Client: My target is a cupin domain-containing protein from Nocardioides: MEEPTYLPGLIGMLEPFEDKPRAQNVLVAQDAHVVLFEFAAGQTLHEHQAHHAVIVQCLAGHLRFEVGGAEHDLRPGDLIHLPPKLPHAVHALDDSTMTVTMLVAGER

My starting nanobody, numbered sequentially, is: QVQLVESGGGSVQAGGSLRLSCAASGNIFSLLEMGWFRQGPGKEREGVASIVGFSDSTYYTDSVKGRFTISQDNAKNTIYLQMNSLKPEDTAMYFCAGGKDYVEGSLKPEDFDYWGRGTQVTVSS

Consultant: Every structure and binding effect I describe is a computational prediction, with no experimental measurement behind it.

Client: What does Phe54Leu do to the nanobody?

Consultant: Phe54, in CDR2, rests against the target's Ala50 and Met102 and shares a backbone hydrogen bond with its His51. Leucine is predicted to impair binding severely. No reliable binding arrangement emerges, perhaps because this site needs a broad aromatic ring.

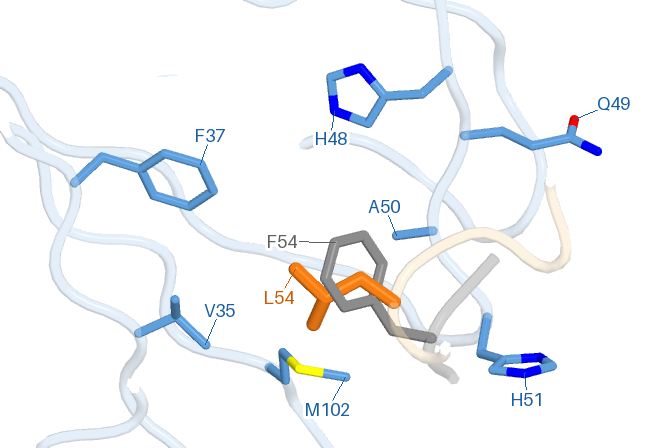
Phe54Leu near target Ala50, His51 and Met102, with the old side chain gray, the new one orange and target residues blue. Throughout, dashed lines are the polar contacts of just the one model drawn; the description keeps to bonds found in a majority of the models.

Client: And Glu104Leu?

Consultant: Glu104, in CDR3, lies against the target's Leu45 and His46, hydrogen bonding to the histidine's side chain and backbone. The edit is predicted to impair binding. Its placement is uncertain, but a leucine side chain cannot make those bonds.

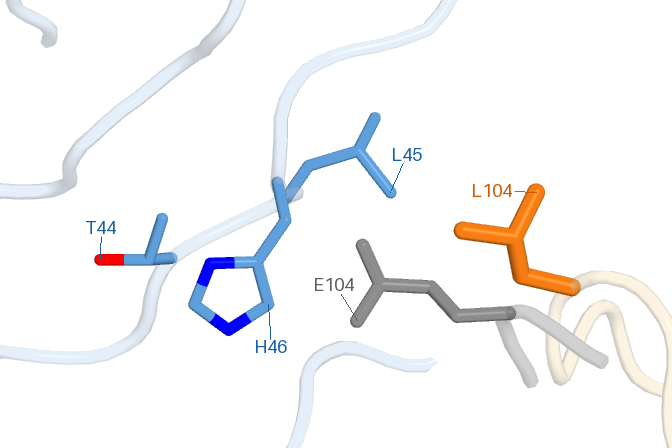
Glu104Leu beside target Thr44, Leu45 and His46.

Client: What about Asp101Glu?

Consultant: Asp101 touches the target's Phe17, forms a salt bridge with Arg22 and hydrogen bonds to Gln24. Glutamate is predicted to impair binding, and the complex is poorly defined. The charge is unchanged, so the extra length probably misplaces the carboxylate.

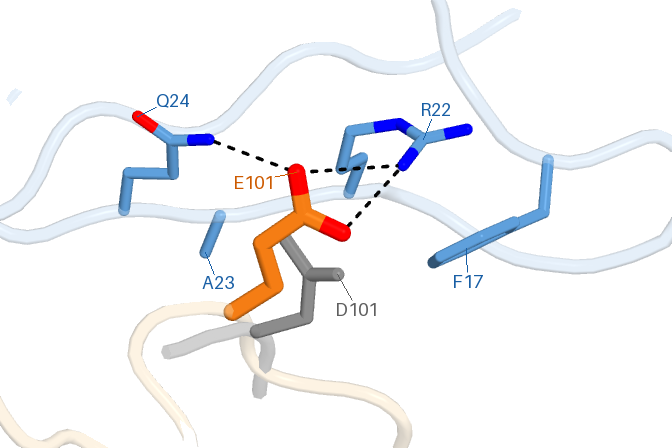
Asp101Glu beside target Phe17, Arg22 and Gln24.

Client: How does Asp111Pro fare?

Consultant: Asp111 forms a salt bridge with the target's Lys20. Predicted binding stays about the same. Proline makes no lasting contact, while the nanobody's Val103 trades packing on Lys20 for a backbone hydrogen bond. The bridge seems dispensable, and the starting design remains the template.

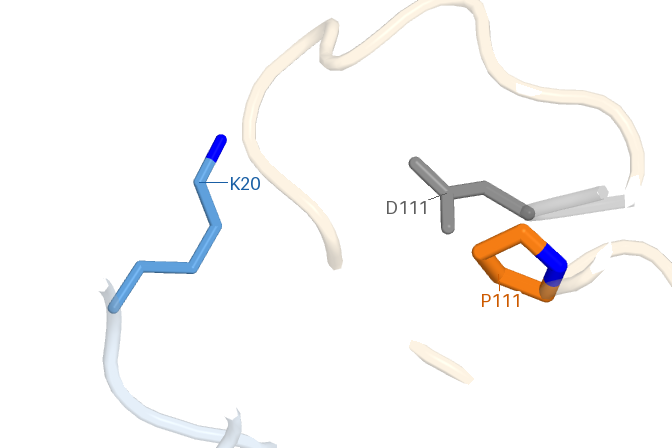
Asp111Pro beside target Lys20.

Client: What of Ser55Thr + Asp56Asn?

Consultant: Ser55 grazes the target's Gln49, Ala50 and His51, while Asp56 leans on His51 and hydrogen bonds to it. Together the edits are predicted to impair binding, with no dependable model of the complex. Losing the negative charge may matter, though either edit could be responsible.

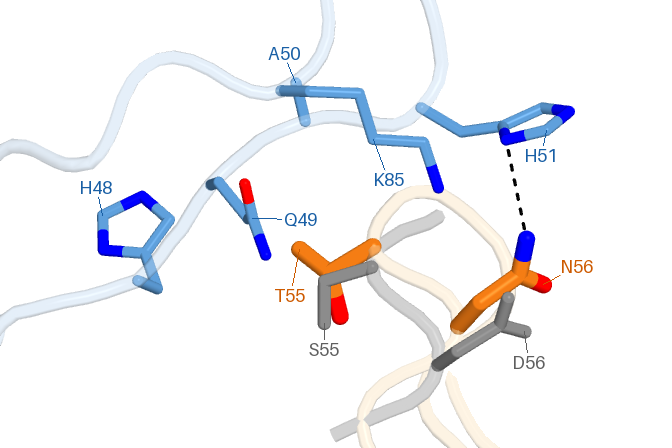
Ser55Thr + Asp56Asn near target Gln49, Ala50 and His51.

Client: And Ser55Tyr?

Consultant: This replaces the same lightly touching serine, and predicted binding is essentially unchanged. Tyrosine reaches the target's Phe37, His48 and Ala50, but the nanobody's Phe54 shifts from Ala50 to Val35 and its Glu104 leaves Leu45. Gains and losses may cancel, and the template stays.

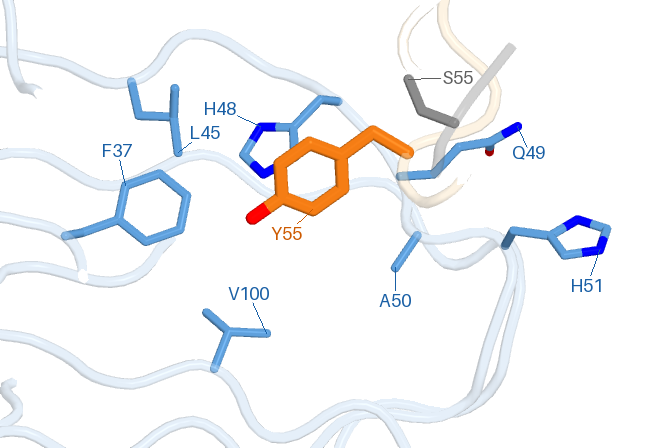
Ser55Tyr near target Phe37, His48 and Ala50.

Client: What happens with Tyr102Phe?

Consultant: Tyr102 sits against the target's Phe37 and Leu45, with a backbone hydrogen bond to Ala23. Phenylalanine is predicted to improve binding. It keeps those contacts and also packs against Ala23, while the nanobody's Glu104 gains a backbone bond to target Lys20 and some packing elsewhere is lost. This greasy patch probably prefers a ring without a hydroxyl. The variant becomes the template.

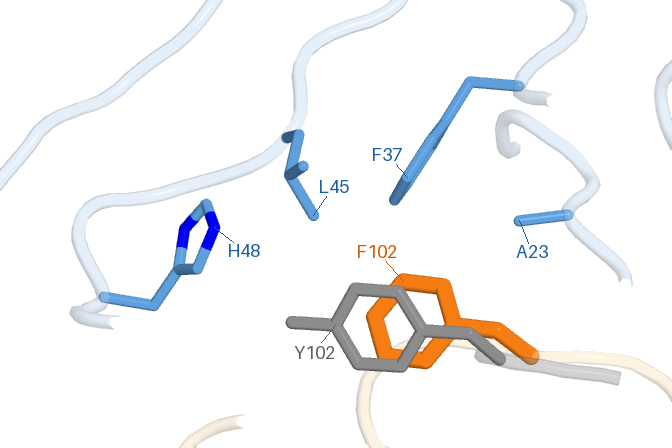
Tyr102Phe among target Ala23, Phe37 and Leu45.

Client: What about Asp101Glu + Phe102Leu?

Consultant: Asp101 engages the target's Phe17, Arg22 and Gln24, and Phe102 covers Ala23, Phe37 and Leu45. The pair is predicted to impair binding. Glutamate holds only Arg22, leucine keeps only the backbone bond, and the nanobody's Glu104 loses target His46. Both replacements seem to fit poorly, though leucine's share is unclear.

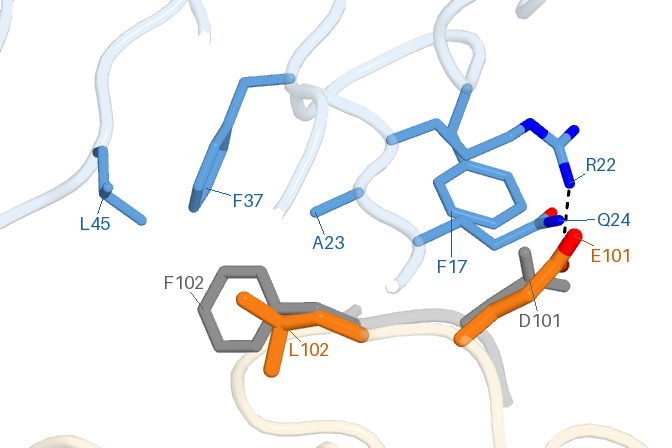
Asp101Glu + Phe102Leu near target Arg22, Gln24, Phe37 and Leu45.

Client: How about Ser30Trp + Phe54Trp?

Consultant: Ser30, in CDR1, only brushes the target's Asn25, while Phe54 contacts Met102 and the His51 backbone. This variant is predicted to improve binding and becomes the template. Trp30 lies along the target strand from Asn25 to Val28, and Trp54 adds Val35, Phe37 and further hydrogen bonding to His51. The large rings probably bury more nonpolar surface, but neither can be credited alone.

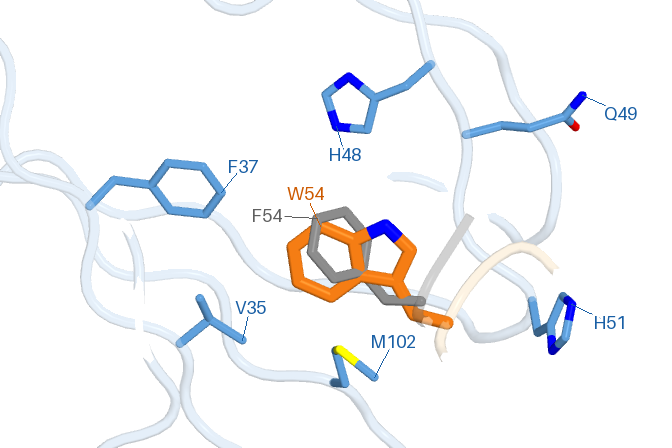
Phe54Trp near target Val35, Phe37, His51 and Met102.

Client: And Leu32Tyr + Asp56Ser?

Consultant: Leu32 rests on the target's Gln24, and Asp56 bonds to His51. The combination is predicted to impair binding greatly, leaving no trustworthy arrangement. Tyrosine may crowd the strand, serine may fall short of His51, or both.

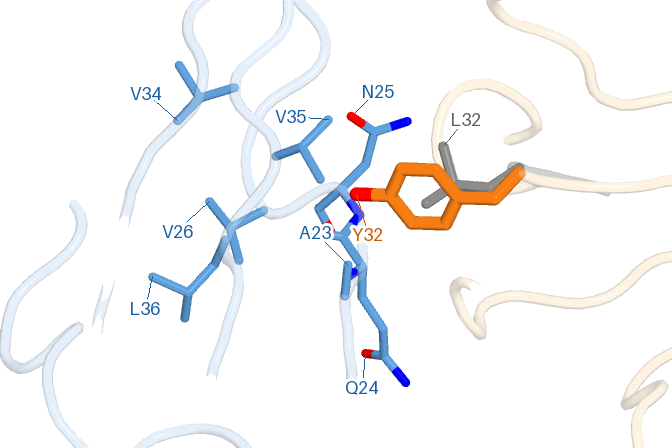
Leu32Tyr, laid onto the template's pose, near target Gln24, Asn25 and Val35.

Client: What does Asp56Gly do?

Consultant: It removes the side chain that holds the target's His51, and is predicted to impair binding. Glycine makes no lasting contact, and some CDR3 packing shifts. As a lone edit, it suggests that the aspartate itself contributes.

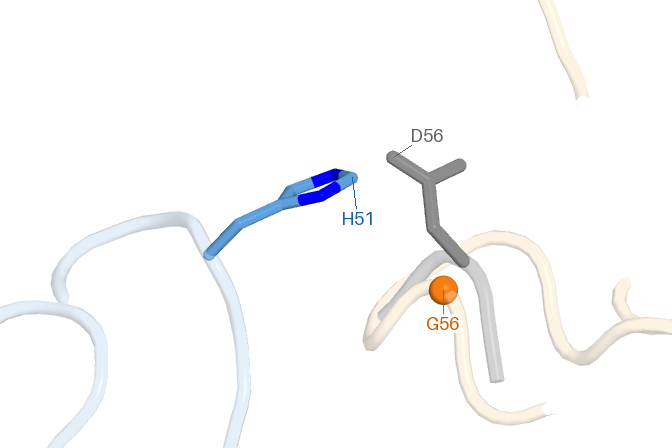
Asp56Gly beside target His51.

Client: What about Glu104Thr?

Consultant: Glu104 touches the target's Leu45 and hydrogen bonds to His46. Threonine is predicted to impair binding sharply. It has no persistent contact, and the nanobody's Trp54 loses some of its hold too. With leucine also unfavorable, the site seems to need glutamate's reach and carboxylate together.

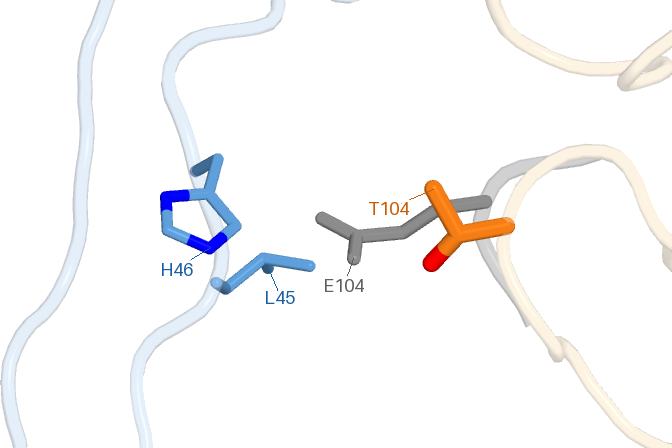
Glu104Thr beside target Leu45 and His46.

Client: And Phe29Arg?

Consultant: Phe29 lies against the target's Val28 and His33, its backbone bonded to Asn25. Arginine is predicted to improve binding, giving a new template. It keeps Asn25 and Val28 but leaves His33, and the nanobody's Trp30 gains a backbone bond to Asn25. No salt bridge appears, so the benefit may be indirect, through better seating of CDR1.

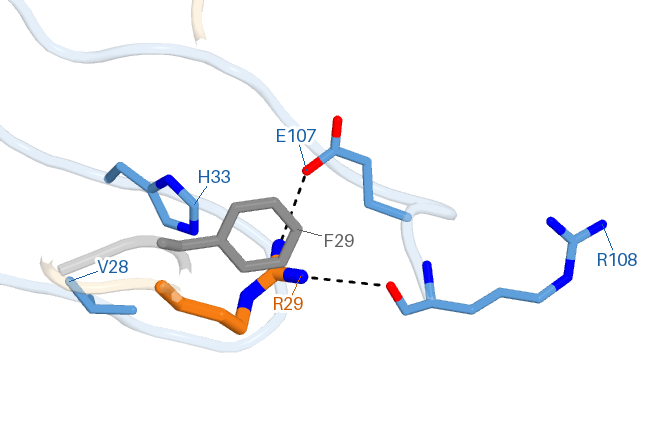
Phe29Arg near target Val28, His33, Glu107 and Arg108.

Client: How does Leu32Gly + Gly53Arg fare?

Consultant: Leu32 now nestles among the target's Ala23, Gln24, Asn25 and Val35, while Gly53 skims His51. These edits are predicted to impair binding heavily. Gly32 keeps only a faint touch on Asn25, and Arg53 scarcely meets His51. Lost leucine packing is a plausible cause, though arginine may also disturb CDR2.

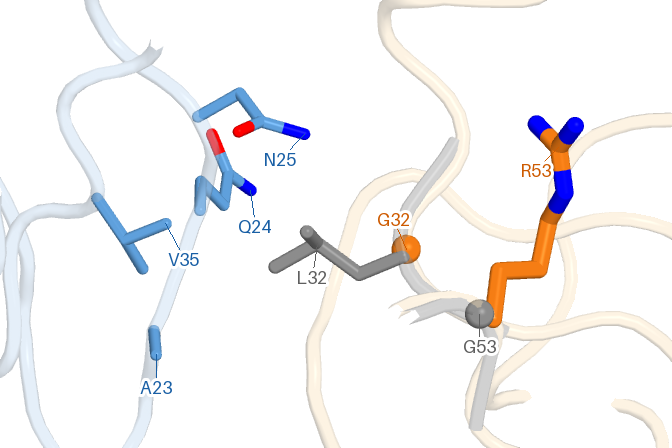
Leu32Gly + Gly53Arg with target Ala23, Gln24, Asn25 and Val35.

Client: What of Gly53Thr + Val103Ile?

Consultant: Gly53 is marginal at the target's His51, and Val103 packs against Phe17. The variant is predicted to impair binding. Threonine finds no stable partner, isoleucine only grazes Phe17 and Lys20, and the nanobody's Trp30 and Glu104 lose backbone bonds. Added bulk at either site may unsettle the loops.

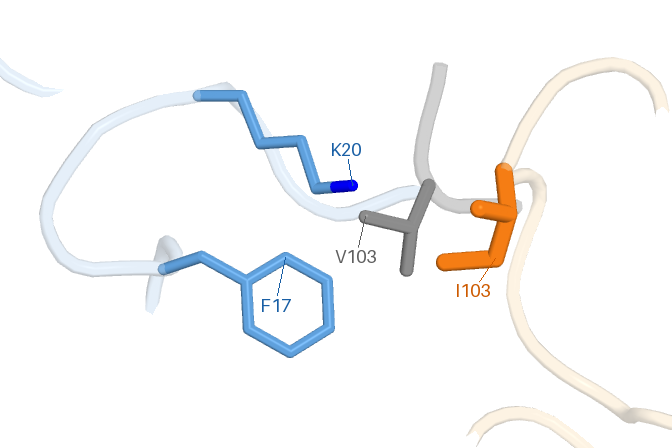
Val103Ile beside target Phe17 and Lys20.

Client: And Trp30Phe + Val103Phe?

Consultant: Trp30 spans the target's Asn25 to Val28, and Val103 meets Phe17. Here the edits are predicted to impair binding. Phe30 loses Val26, Leu27 and the backbone bond to Asn25, while Phe103 touches both Phe17 and Lys20. Reduced strand coverage could explain it, but the edits are not separated.

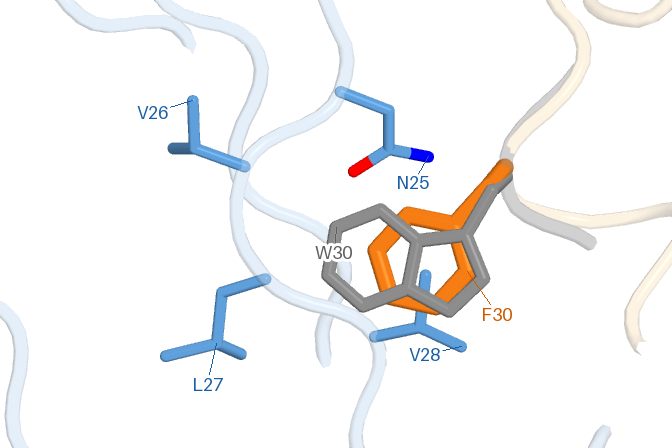
Trp30Phe along target Asn25, Val26, Leu27 and Val28.

Client: What about Arg29Tyr + Trp54Ile?

Consultant: Arg29 contacts the target's Asn25 and Val28, and Trp54 contacts His48, Ala50, His51 and Met102. The pair is predicted to impair binding by a wide margin. Tyrosine swaps Val28 for His33 and Arg108, and isoleucine loses His48 and Ala50. That echoes Phe54Leu and suggests a need for a ring at 54, though tyrosine may contribute.

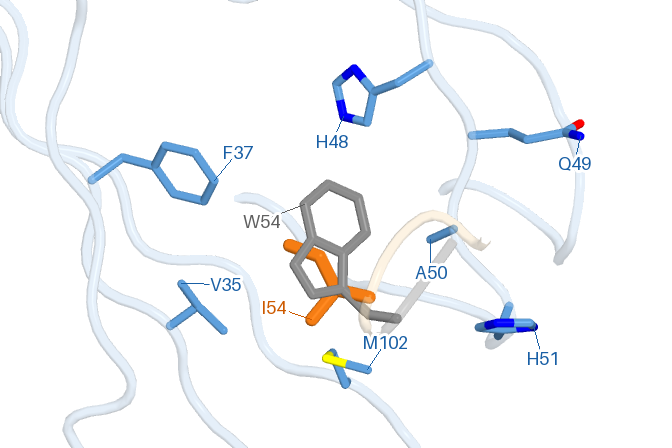
Trp54Ile near target His48, Ala50, His51 and Met102.

Client: How about Asp56Ile?

Consultant: Asp56 still hydrogen bonds to the target's His51. Isoleucine is predicted to impair binding. It packs against Gln49 and His51, and CDR2 gains backbone hydrogen bonds, yet these apparently do not replace the carboxylate's bond to the histidine.

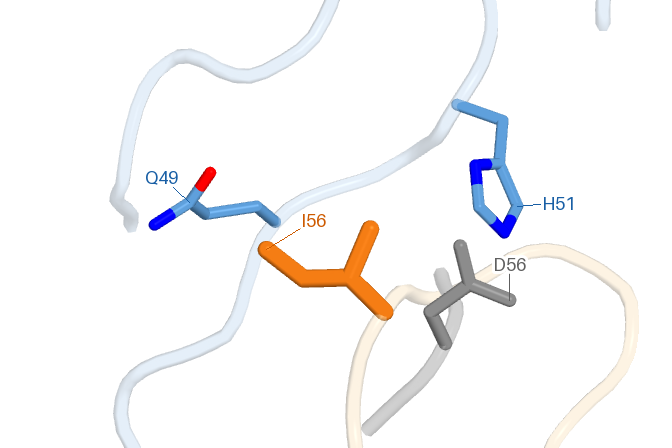
Asp56Ile beside target Gln49 and His51.

Client: And Glu33Met + Ser106Asn?

Consultant: Glu33 has no regular target contact, and Ser106 just brushes the target's Lys20. Together they are predicted to improve binding, and both are carried forward. Neither new residue steadily touches the target, so the contacts do not explain the gain.

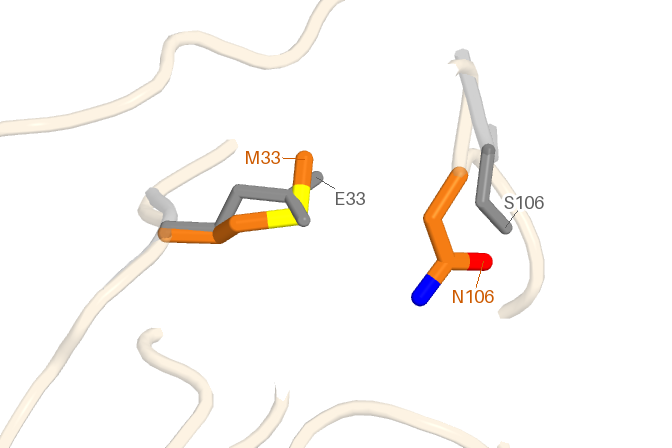
Glu33Met + Ser106Asn, with no target residue close enough to be drawn.

Client: Which design comes out best overall?

Consultant: That last variant, which carries Phe29Arg + Ser30Trp + Glu33Met + Phe54Trp + Tyr102Phe + Ser106Asn. It is predicted to bind far better than the starting nanobody, with a well-defined modelled interface.

Its sequence is: QVQLVESGGGSVQAGGSLRLSCAASGNIRWLLMMGWFRQGPGKEREGVASIVGWSDSTYYTDSVKGRFTISQDNAKNTIYLQMNSLKPEDTAMYFCAGGKDFVEGNLKPEDFDYWGRGTQVTVSS

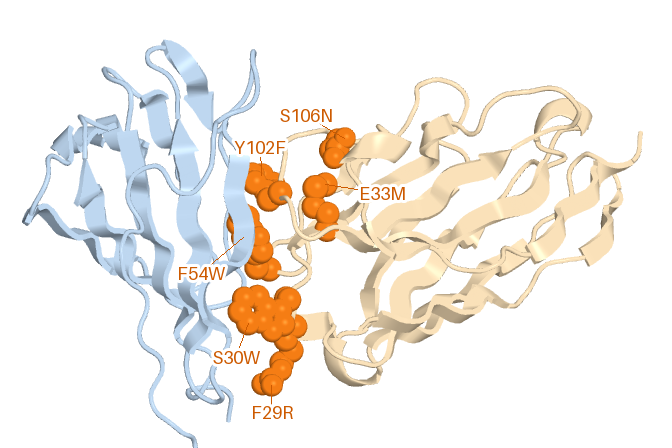
The whole final complex, with the target pale blue, the nanobody pale orange and side chains that differ from the start as orange spheres.

Client: So what does this target want from a binder?

Consultant: The predictions favor aromatic packing combined with well-placed carboxylates. The nanobody's Trp30 covers the target strand from Asn25 to Val28, its Trp54 meets target His48, Ala50 and Met102, and its Phe102 sits on target Ala23, Phe37 and Leu45. Backbone hydrogen bonds to the target's Ala23, Asn25 and His51 support these contacts, and arginine is preferred to phenylalanine at nanobody position 29.

The favored acids are Asp56 for the target's His51, Asp101 for its Arg22 and Gln24, and Glu104 for its His46. Every variant replacing one of these is predicted to bind worse, whereas Asp111 appears optional.

The predictions argue against altering those acids or putting a branched aliphatic side chain at nanobody position 54. On weaker evidence from paired edits, they also favor keeping its Leu32, Gly53 and Val103 and the rings at 30 and 102. Extra contacts alone, as with Ser55Tyr and Asp56Ile, do not ensure a predicted gain.